User: A tryptophan stands out on my target, thioredoxin, right beside its active-site cysteines. How does this nanobody meet it?

Target: MVKQIENKENFDSELKEAGEKLVVVNSSATWCKPCKMIKPFFHSFCEEYSGMIFIEVDVDDCQDVATTQDEMKYMPTFQFYKNGQKMSEVSGTNKEKLKSMNSSNCGSC

Starting nanobody: QVQLQESGGGLVQAGGSLRLSCAASGSIESENYLTWYRQAPGKQREWVATMDSDGDLYYASSVEGRFTLSRDNAKNTVYLQMNSLKPEDTAVYYCNLRDYSGAYWGQGTQVTVSS

Backbone model:
């Protein structure tokens, strides 16, 4: 199930609890048309990648978390974390690229 | 690089109106989002309104119907018309621009709504 992040404490806790599991963070906003379009595709990952953690952050609600967007990227932005460390990221709505990054960043999942 | 300058803040009585301006200069990409945020003392910054590159307008529910975004393309300026102001609207208002090159913030303009 995709987890909704409400604040930085919640975000940090989720990263810690994930341990060695790959965490995929979808950063979006309510005013972002591309974000709305790709959201069902992102949500489908919970069924396909059961060994991974999927979370969502609204950049307007959780600005301290969203400061990992220190350079503007076209939203949505997907960030990949393992062991509390950011491994990579991709912005935009290329579904095949996003799916390939799930596999490549996860390795053994 | 993009520079943003807000203006138009001030002190106004409840029920009154103000128009904020966000003037943008520098290398501005055509595909961008311009957003107003506000922050009252001791509170988290709150999203107020956004204009996307298609010209579509989005408002927080707390301001919808009272605040209106508009743009003057010749001046690269976005306006926030604030009507029916309430004491709860008291805050520093910031404009923000996001494009592929980065996120840019103005310094903010104080809006104070007295009873």
């Amino acid at each position: 199930m995709v987890k909704q992040i409400e604040n930085k404490e919640n975000f940090d806790s989720e990263l810690k609890e994930a341990g060695e599991k790959l965490v995929v963070v979808n950063s979006s906003a309510t005013w972002c048309k591309p974000c709305k379009m790709i959201k069902p595709f992102f949500h489908s990952f919970c069924e396909e990648y059961s060994g991974m953690i999927f979370i969502e952050v609204d950049v307007d609600d959780c600005q301290d978390v969203a400061t990992t967007q220190d350079e503007m990227k076209y939203m949505p932005t997907f960030q990949f974390y393992k062991n509390g460390q950011k491994m990579s990221e991709v912005s935009g709505t290329n579904k095949e690229k996003l799916k390939s990054m799930n596999s490549s960043n996860c390795g053994s999942c | 690089q993009v520079q943003l300058q807000e203006s138009g803040g001030g002190l106004v009585q409840a029920g009154g109106s103000l128009r904020l301006s966000c003037a943008a200069s520098g290398s501005i990409e055509s595909e961008n989002y311009l957003t107003w945020y506000r922050q009252a003392p001791g509170k988290q910054r709150e999203w107020v309104a956004t204009m996307d590159s298609d010209g579509d307008l989005y408002y927080a529910s707390s301001v919808e119907g009272r605040f209106t975004l508009s743009r003057d393309n010749a001046k690269n300026t976005v306006y926030l018309q604030m009507n029916s102001l309430k004491p709860e609207d008291t805050a520093v208002y910031y404009c923000n621009l996001r494009d592929y090159s980065g996120a840019y913030w103005g310094q903010g303009t104080q809006v104070t709504v007295s009873s």

Model: The structures and binding effects here are all model predictions, untested by any assay. Numbering runs sequentially along each chain, not by an antibody scheme.

That tryptophan, target Trp31, is surrounded by binder Tyr33, Trp47, Thr50, Tyr58 and Arg98. Nearby, binder Asp52, Asp54 and Asp56 form salt bridges with target Lys33. Each design is compared with the template, the best sequence so far.

User: What does Y58F do in CDR2?

Model: It is predicted to be helpful and becomes the template. Without its hydroxyl, the ring keeps touching target Trp31 and also meets Lys33, whose long side chain may offer a useful nonpolar surface.

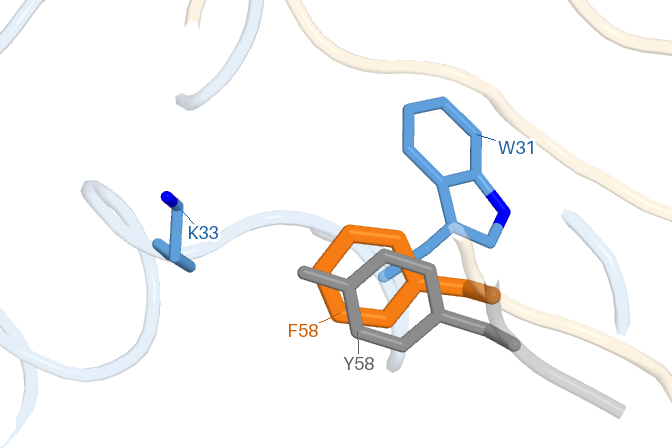
Y58F beside target Trp31 and Lys33, with the old side chain gray, the new one orange and target residues blue. Only one of the repeated predictions is pictured each time, with dashes for its possible hydrogen bonds; the description keeps to bonds found in a majority of the models.

User: And Y100R, in CDR3?

Model: This design ranks lower, so Tyr100 stays. Both side chains rest against target Tyr74, leaving the drop unexplained by contacts, though a ring may suit that aromatic neighbour better.

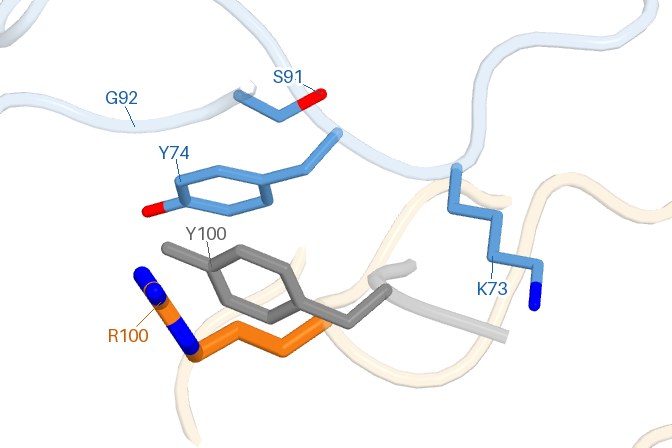
Y100R with target Lys73, Tyr74, Ser91 and Gly92.

User: What about F58D?

Model: It is predicted to be harmless but no gain, and the template keeps Phe58. Aspartate still touches target Trp31 but loses the packing against Lys33. Its negative charge near that lysine might compensate, although no salt bridge appears.

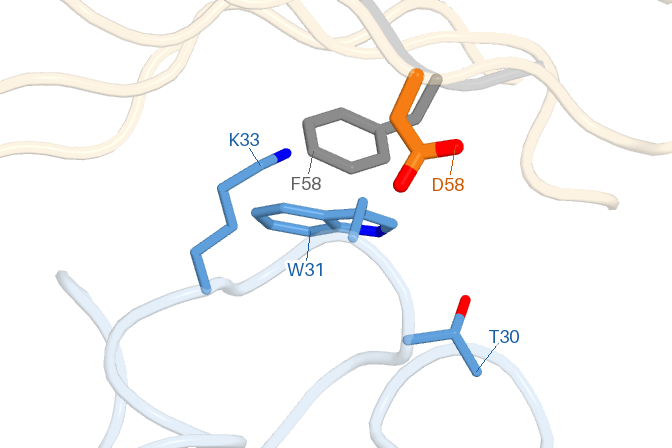
F58D near target Thr30, Trp31 and Lys33.

User: How does Y33R fare in CDR1?

Model: It scores far below the template and is dropped. Binder Tyr33 lies against target Trp31 and Tyr74, whereas the arginine design cannot be placed reliably. A flexible, charged chain is probably a poor substitute between those rings.

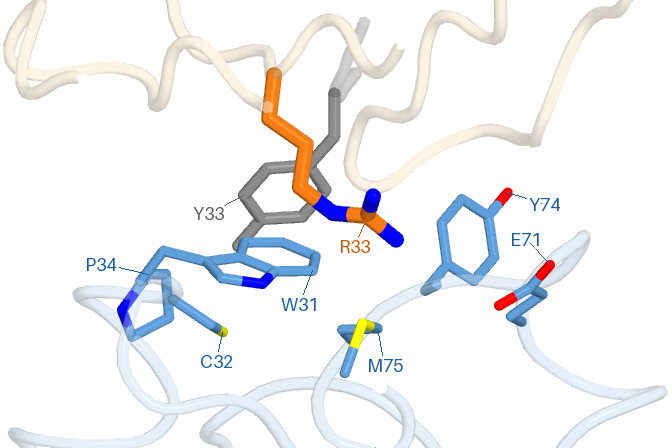
Y33R amid target residues including Trp31, Pro34 and Tyr74.

User: What happens with G102Y in CDR3?

Model: The predicted effect is neutral, and Gly102 remains. Glycine and tyrosine alike only graze target Lys73, so the added ring seems to find little to hold.

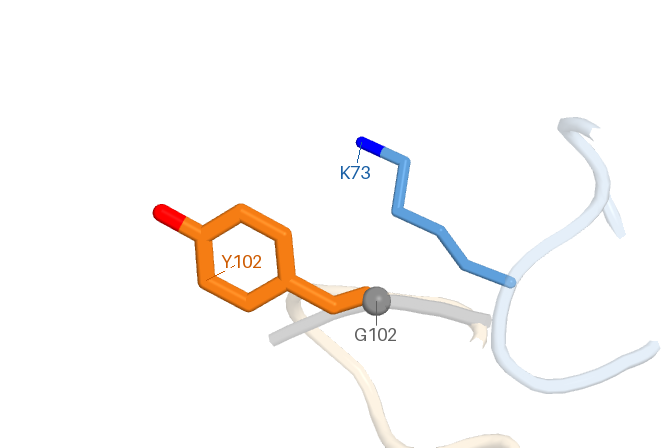
G102Y next to target Lys73.

User: And Y33F?

Model: The modelled interface improves greatly, making this the template. Phe33 keeps target Trp31 and Tyr74 and adds Cys32 and Pro34. Elsewhere, binder Tyr37 now touches target Gln69, while binder Arg98 hydrogen-bonds to the Gln69 backbone and leans on target Met72. Shedding the hydroxyl plausibly lets the ring settle into a mostly nonpolar patch, drawing neighbouring surfaces together.

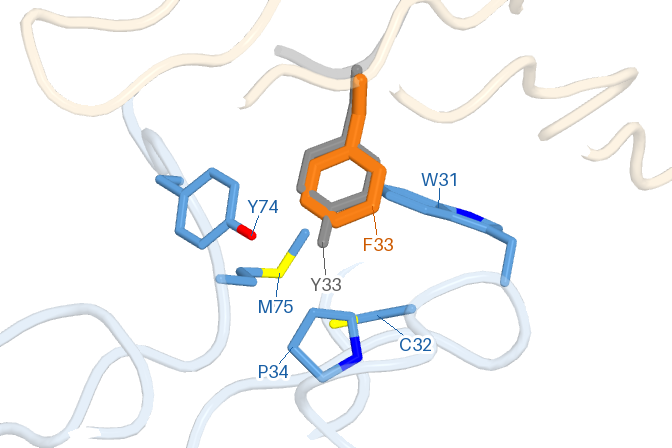
Y33F with target Trp31, Cys32, Pro34, Tyr74 and Met75.

User: What does F33L do there?

Model: Its predicted effect is strongly negative, so Phe33 stays. The ring's fit against target Trp31, Cys32, Pro34 and Tyr74 gives way to a complex with no dependable arrangement. Leucine is nonpolar too, which suggests that size and flatness also matter.

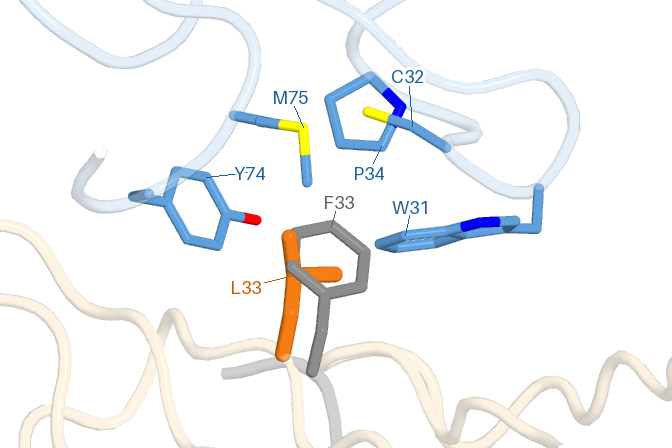
F33L among target residues including Trp31, Cys32 and Tyr74.

User: How about R98Y in CDR3?

Model: It ranks far lower and is set aside. Arg98 hydrogen-bonds to the backbone of target Gln69 and Met72, and lies along Met72, Lys73 and Met75. Tyrosine keeps the Gln69 bond and touches Trp31, Gln69 and both methionines, but loses the Met72 bond and the Lys73 contact.

Its neighbours shift too. The backbone bond of binder Asp99 moves from target Tyr74 to Lys73, binder Ala103 leaves target Glu71, and binder Trp105 loses its bond to the backbone of target Asp70. New Gln69 contacts from binder Tyr37 and Trp105 apparently cannot make up for this.

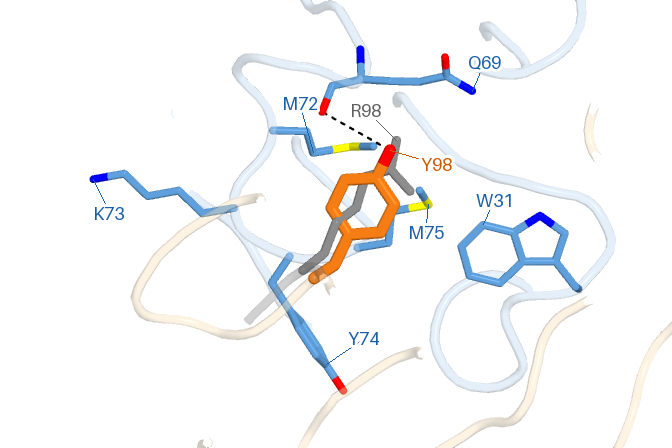
R98Y with target residues including Trp31, Gln69, Met72 and Lys73.

User: And A103R, further along that loop?

Model: The modelled interface deteriorates sharply, and Ala103 is retained. Alanine sits against target Glu71, while arginine instead forms a salt bridge with target Asp70. Meanwhile, binder Arg45 loses its own bridge to Asp70, and binder Tyr37 and Arg98 lose contacts with target Gln69. The long side chain seems to displace an existing charge partner and unsettle its surroundings.

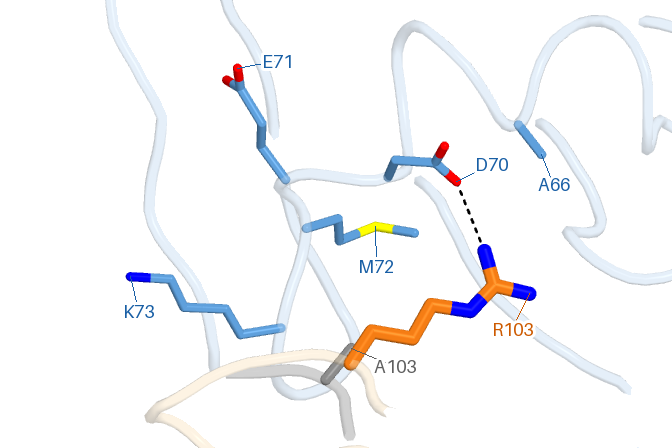
A103R near target residues including Asp70 and Glu71.

User: What do T50V and D99Q do together?

Model: The pair scores above the template, and both are carried forward. In CDR2, Val50 touches target Trp31 as threonine does. In CDR3, Gln99 preserves the backbone-to-backbone hydrogen bond with target Tyr74. Trading a hydroxyl for a methyl may suit the tryptophan, but the unchanged contacts do not explain the gain, and neither replacement can be credited alone.

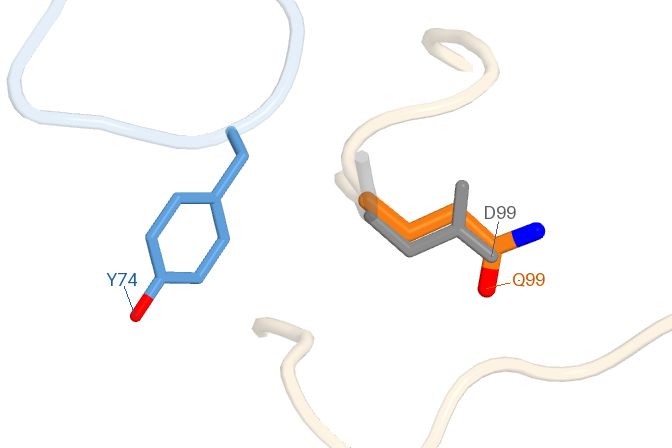
D99Q beside target Tyr74.

User: What about F58T with Y100R?

Model: The combination is predicted to be harmful, so the template stands. Thr58 keeps target Trp31 but gives up Lys33. Arg100 stays against target Tyr74, exchanging the tyrosine's packing at Ser91 and Gly92 for a hydrogen bond to the Ser91 backbone. Salt bridges also vanish, from binder Asp52 and Asp54 to target Lys33 and from binder Arg45 to target Asp70. Y100R alone ranks lower on an earlier template, so it probably contributes, while the share of F58T is unknown.

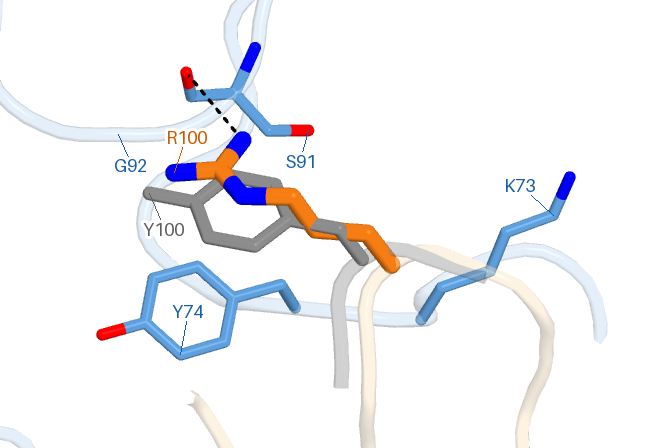
Y100R alongside target Lys73, Tyr74, Ser91 and Gly92.

User: And F33I with F58V?

Model: This design ranks far lower, and neither replacement is kept. Ile33 touches target Trp31, Tyr74 and now Met75, but misses Cys32 and Pro34. Val58 retains only target Trp31. Binder Ser53 gains contact with target Tyr74, including a hydrogen bond, but target Lys33 loses its bridges to binder Asp52 and Asp54 and its packing with Asp56. The shorter, branched side chains may reposition CDR2, though their effects cannot be separated.

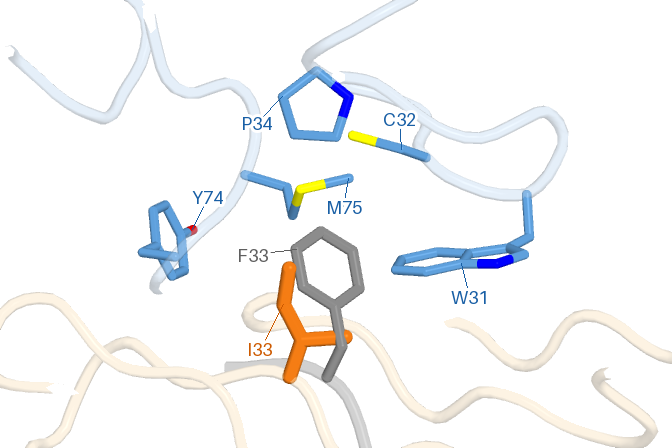
F33I with target Trp31, Cys32, Pro34, Tyr74 and Met75.

User: How does F33L fare with Val50 and Gln99 in place?

Model: It again scores far below the template and is dropped. Where Phe33 spans target Trp31, Cys32, Pro34 and Tyr74, leucine yields no trustworthy placement of the binder. The preference for the ring appears to hold in both backgrounds.

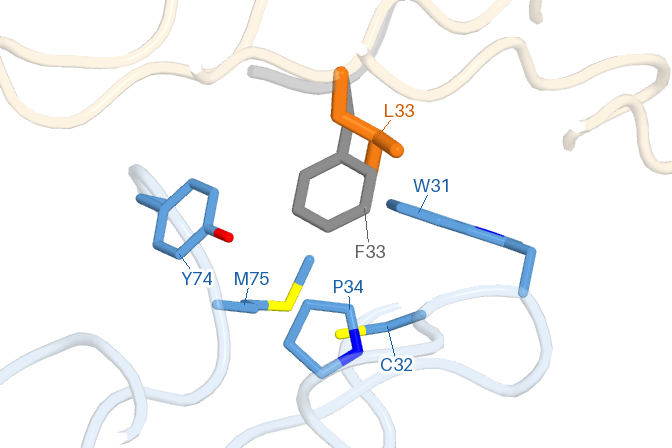
F33L laid onto the earlier design's pose, near target residues including Trp31, Pro34 and Tyr74.

User: What does Y100L do?

Model: It is predicted to be very harmful, so Tyr100 stays. Leucine reaches target Tyr74 and Ser91 but no longer Gly92. Tyr74 also loses its contact with binder Glu31 and its backbone bond with binder Gln99. Binder Trp105 picks up target Gln69 but releases the Asp70 backbone. The tyrosine may therefore help hold CDR3 in position.

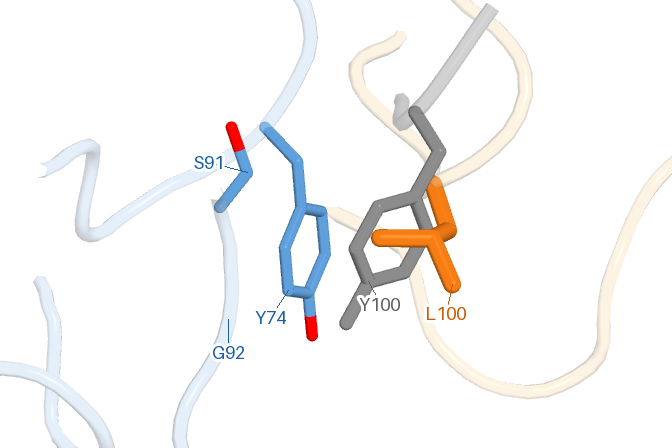
Y100L beside target Tyr74, Ser91 and Gly92.

User: And Q99Y with Y100E?

Model: The predicted effect is strongly negative, leaving the template unchanged. Tyr99 maintains the backbone bond with target Tyr74, but Glu100 only skims target Lys73, Tyr74 and Ser91, in place of the ring's close packing. Also lost are the links from binder Glu31, Arg45 and Arg98 to target Tyr74, Asp70 and Gln69, respectively. The other replacements at position 100 make glutamate the likelier cause, without isolating it.

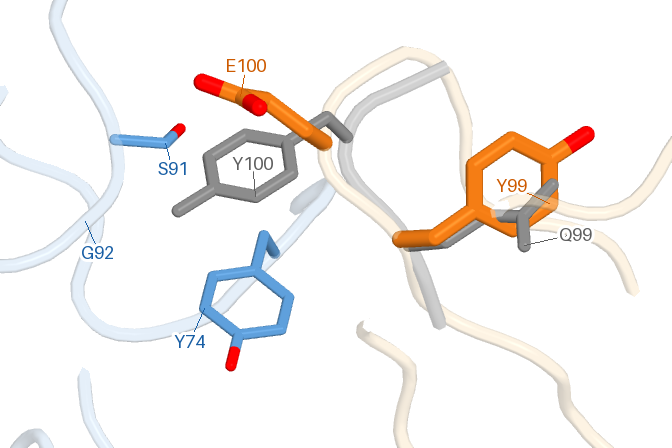
Y100E and Q99Y with target Tyr74, Ser91 and Gly92.

User: What about F33T with Y100L?

Model: It ranks far lower and is discarded. One replacement removes the ring beside target Trp31 and Pro34, the other the ring beside Ser91 and Gly92, and both rings normally touch target Tyr74. The resulting complex is too uncertain to read contacts from or to divide the blame.

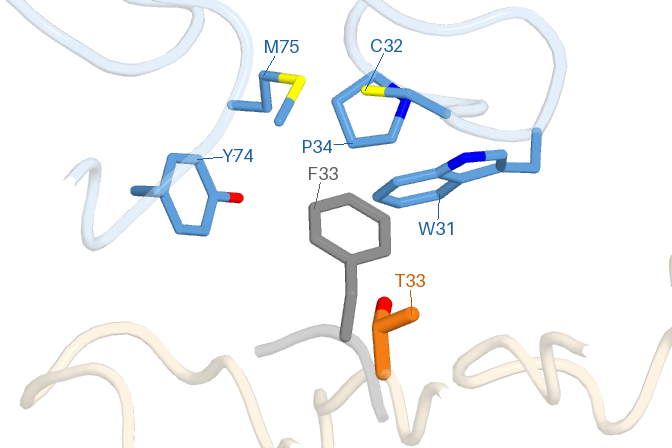
F33T amid target Trp31, Cys32, Pro34, Tyr74 and Met75.

User: Which design comes out best overall?

Model: The one carrying Y33F, T50V, Y58F and D99Q, which scores far above the start and has a confidently modelled interface.

Its sequence: QVQLQESGGGLVQAGGSLRLSCAASGSIESENFLTWYRQAPGKQREWVAVMDSDGDLFYASSVEGRFTLSRDNAKNTVYLQMNSLKPEDTAVYYCNLRQYSGAYWGQGTQVTVSS

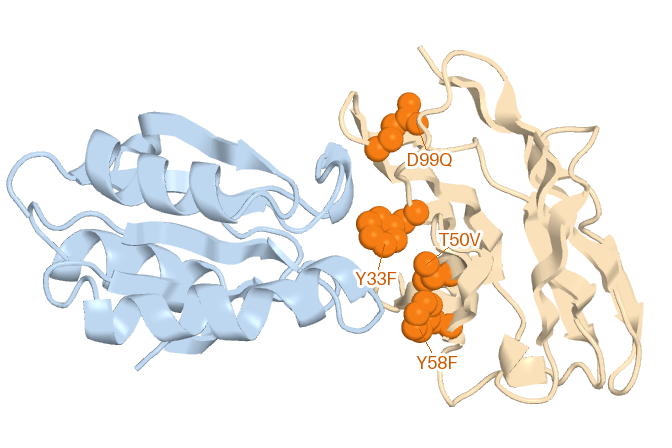
The whole final complex, with the target pale blue, the binder pale orange and side chains that differ from the start as orange spheres.

User: So what does this target want from a binder?

Model: Most clearly, the predictions favor phenylalanine at binder position 33, a flat ring without a hydroxyl against target Trp31, Cys32, Pro34 and Tyr74. In the binder's CDR3 they favor Arg98 for hydrogen bonds to the target backbone, Tyr100 for aromatic packing and a small Ala103.

Binder position 58 is more forgiving: phenylalanine ranks above tyrosine, yet aspartate does about as well. Val50 and Gln99 are favored as a pair, with position 99 bonding through its backbone, and a ring at 102 adds nothing. The best model also keeps the CDR2 aspartates around target Lys33, and framework Tyr37, Arg45, Trp47 and Trp105 against the target stretch from Asp60 to Asp70, though no replacement tests these.

The predictions argue against aliphatic or charged substitutes for the rings at 33 and 100, tyrosine at 98 and arginine at 103. A new contact is a poor trade when it disrupts the hydrogen bonds and salt bridges around it.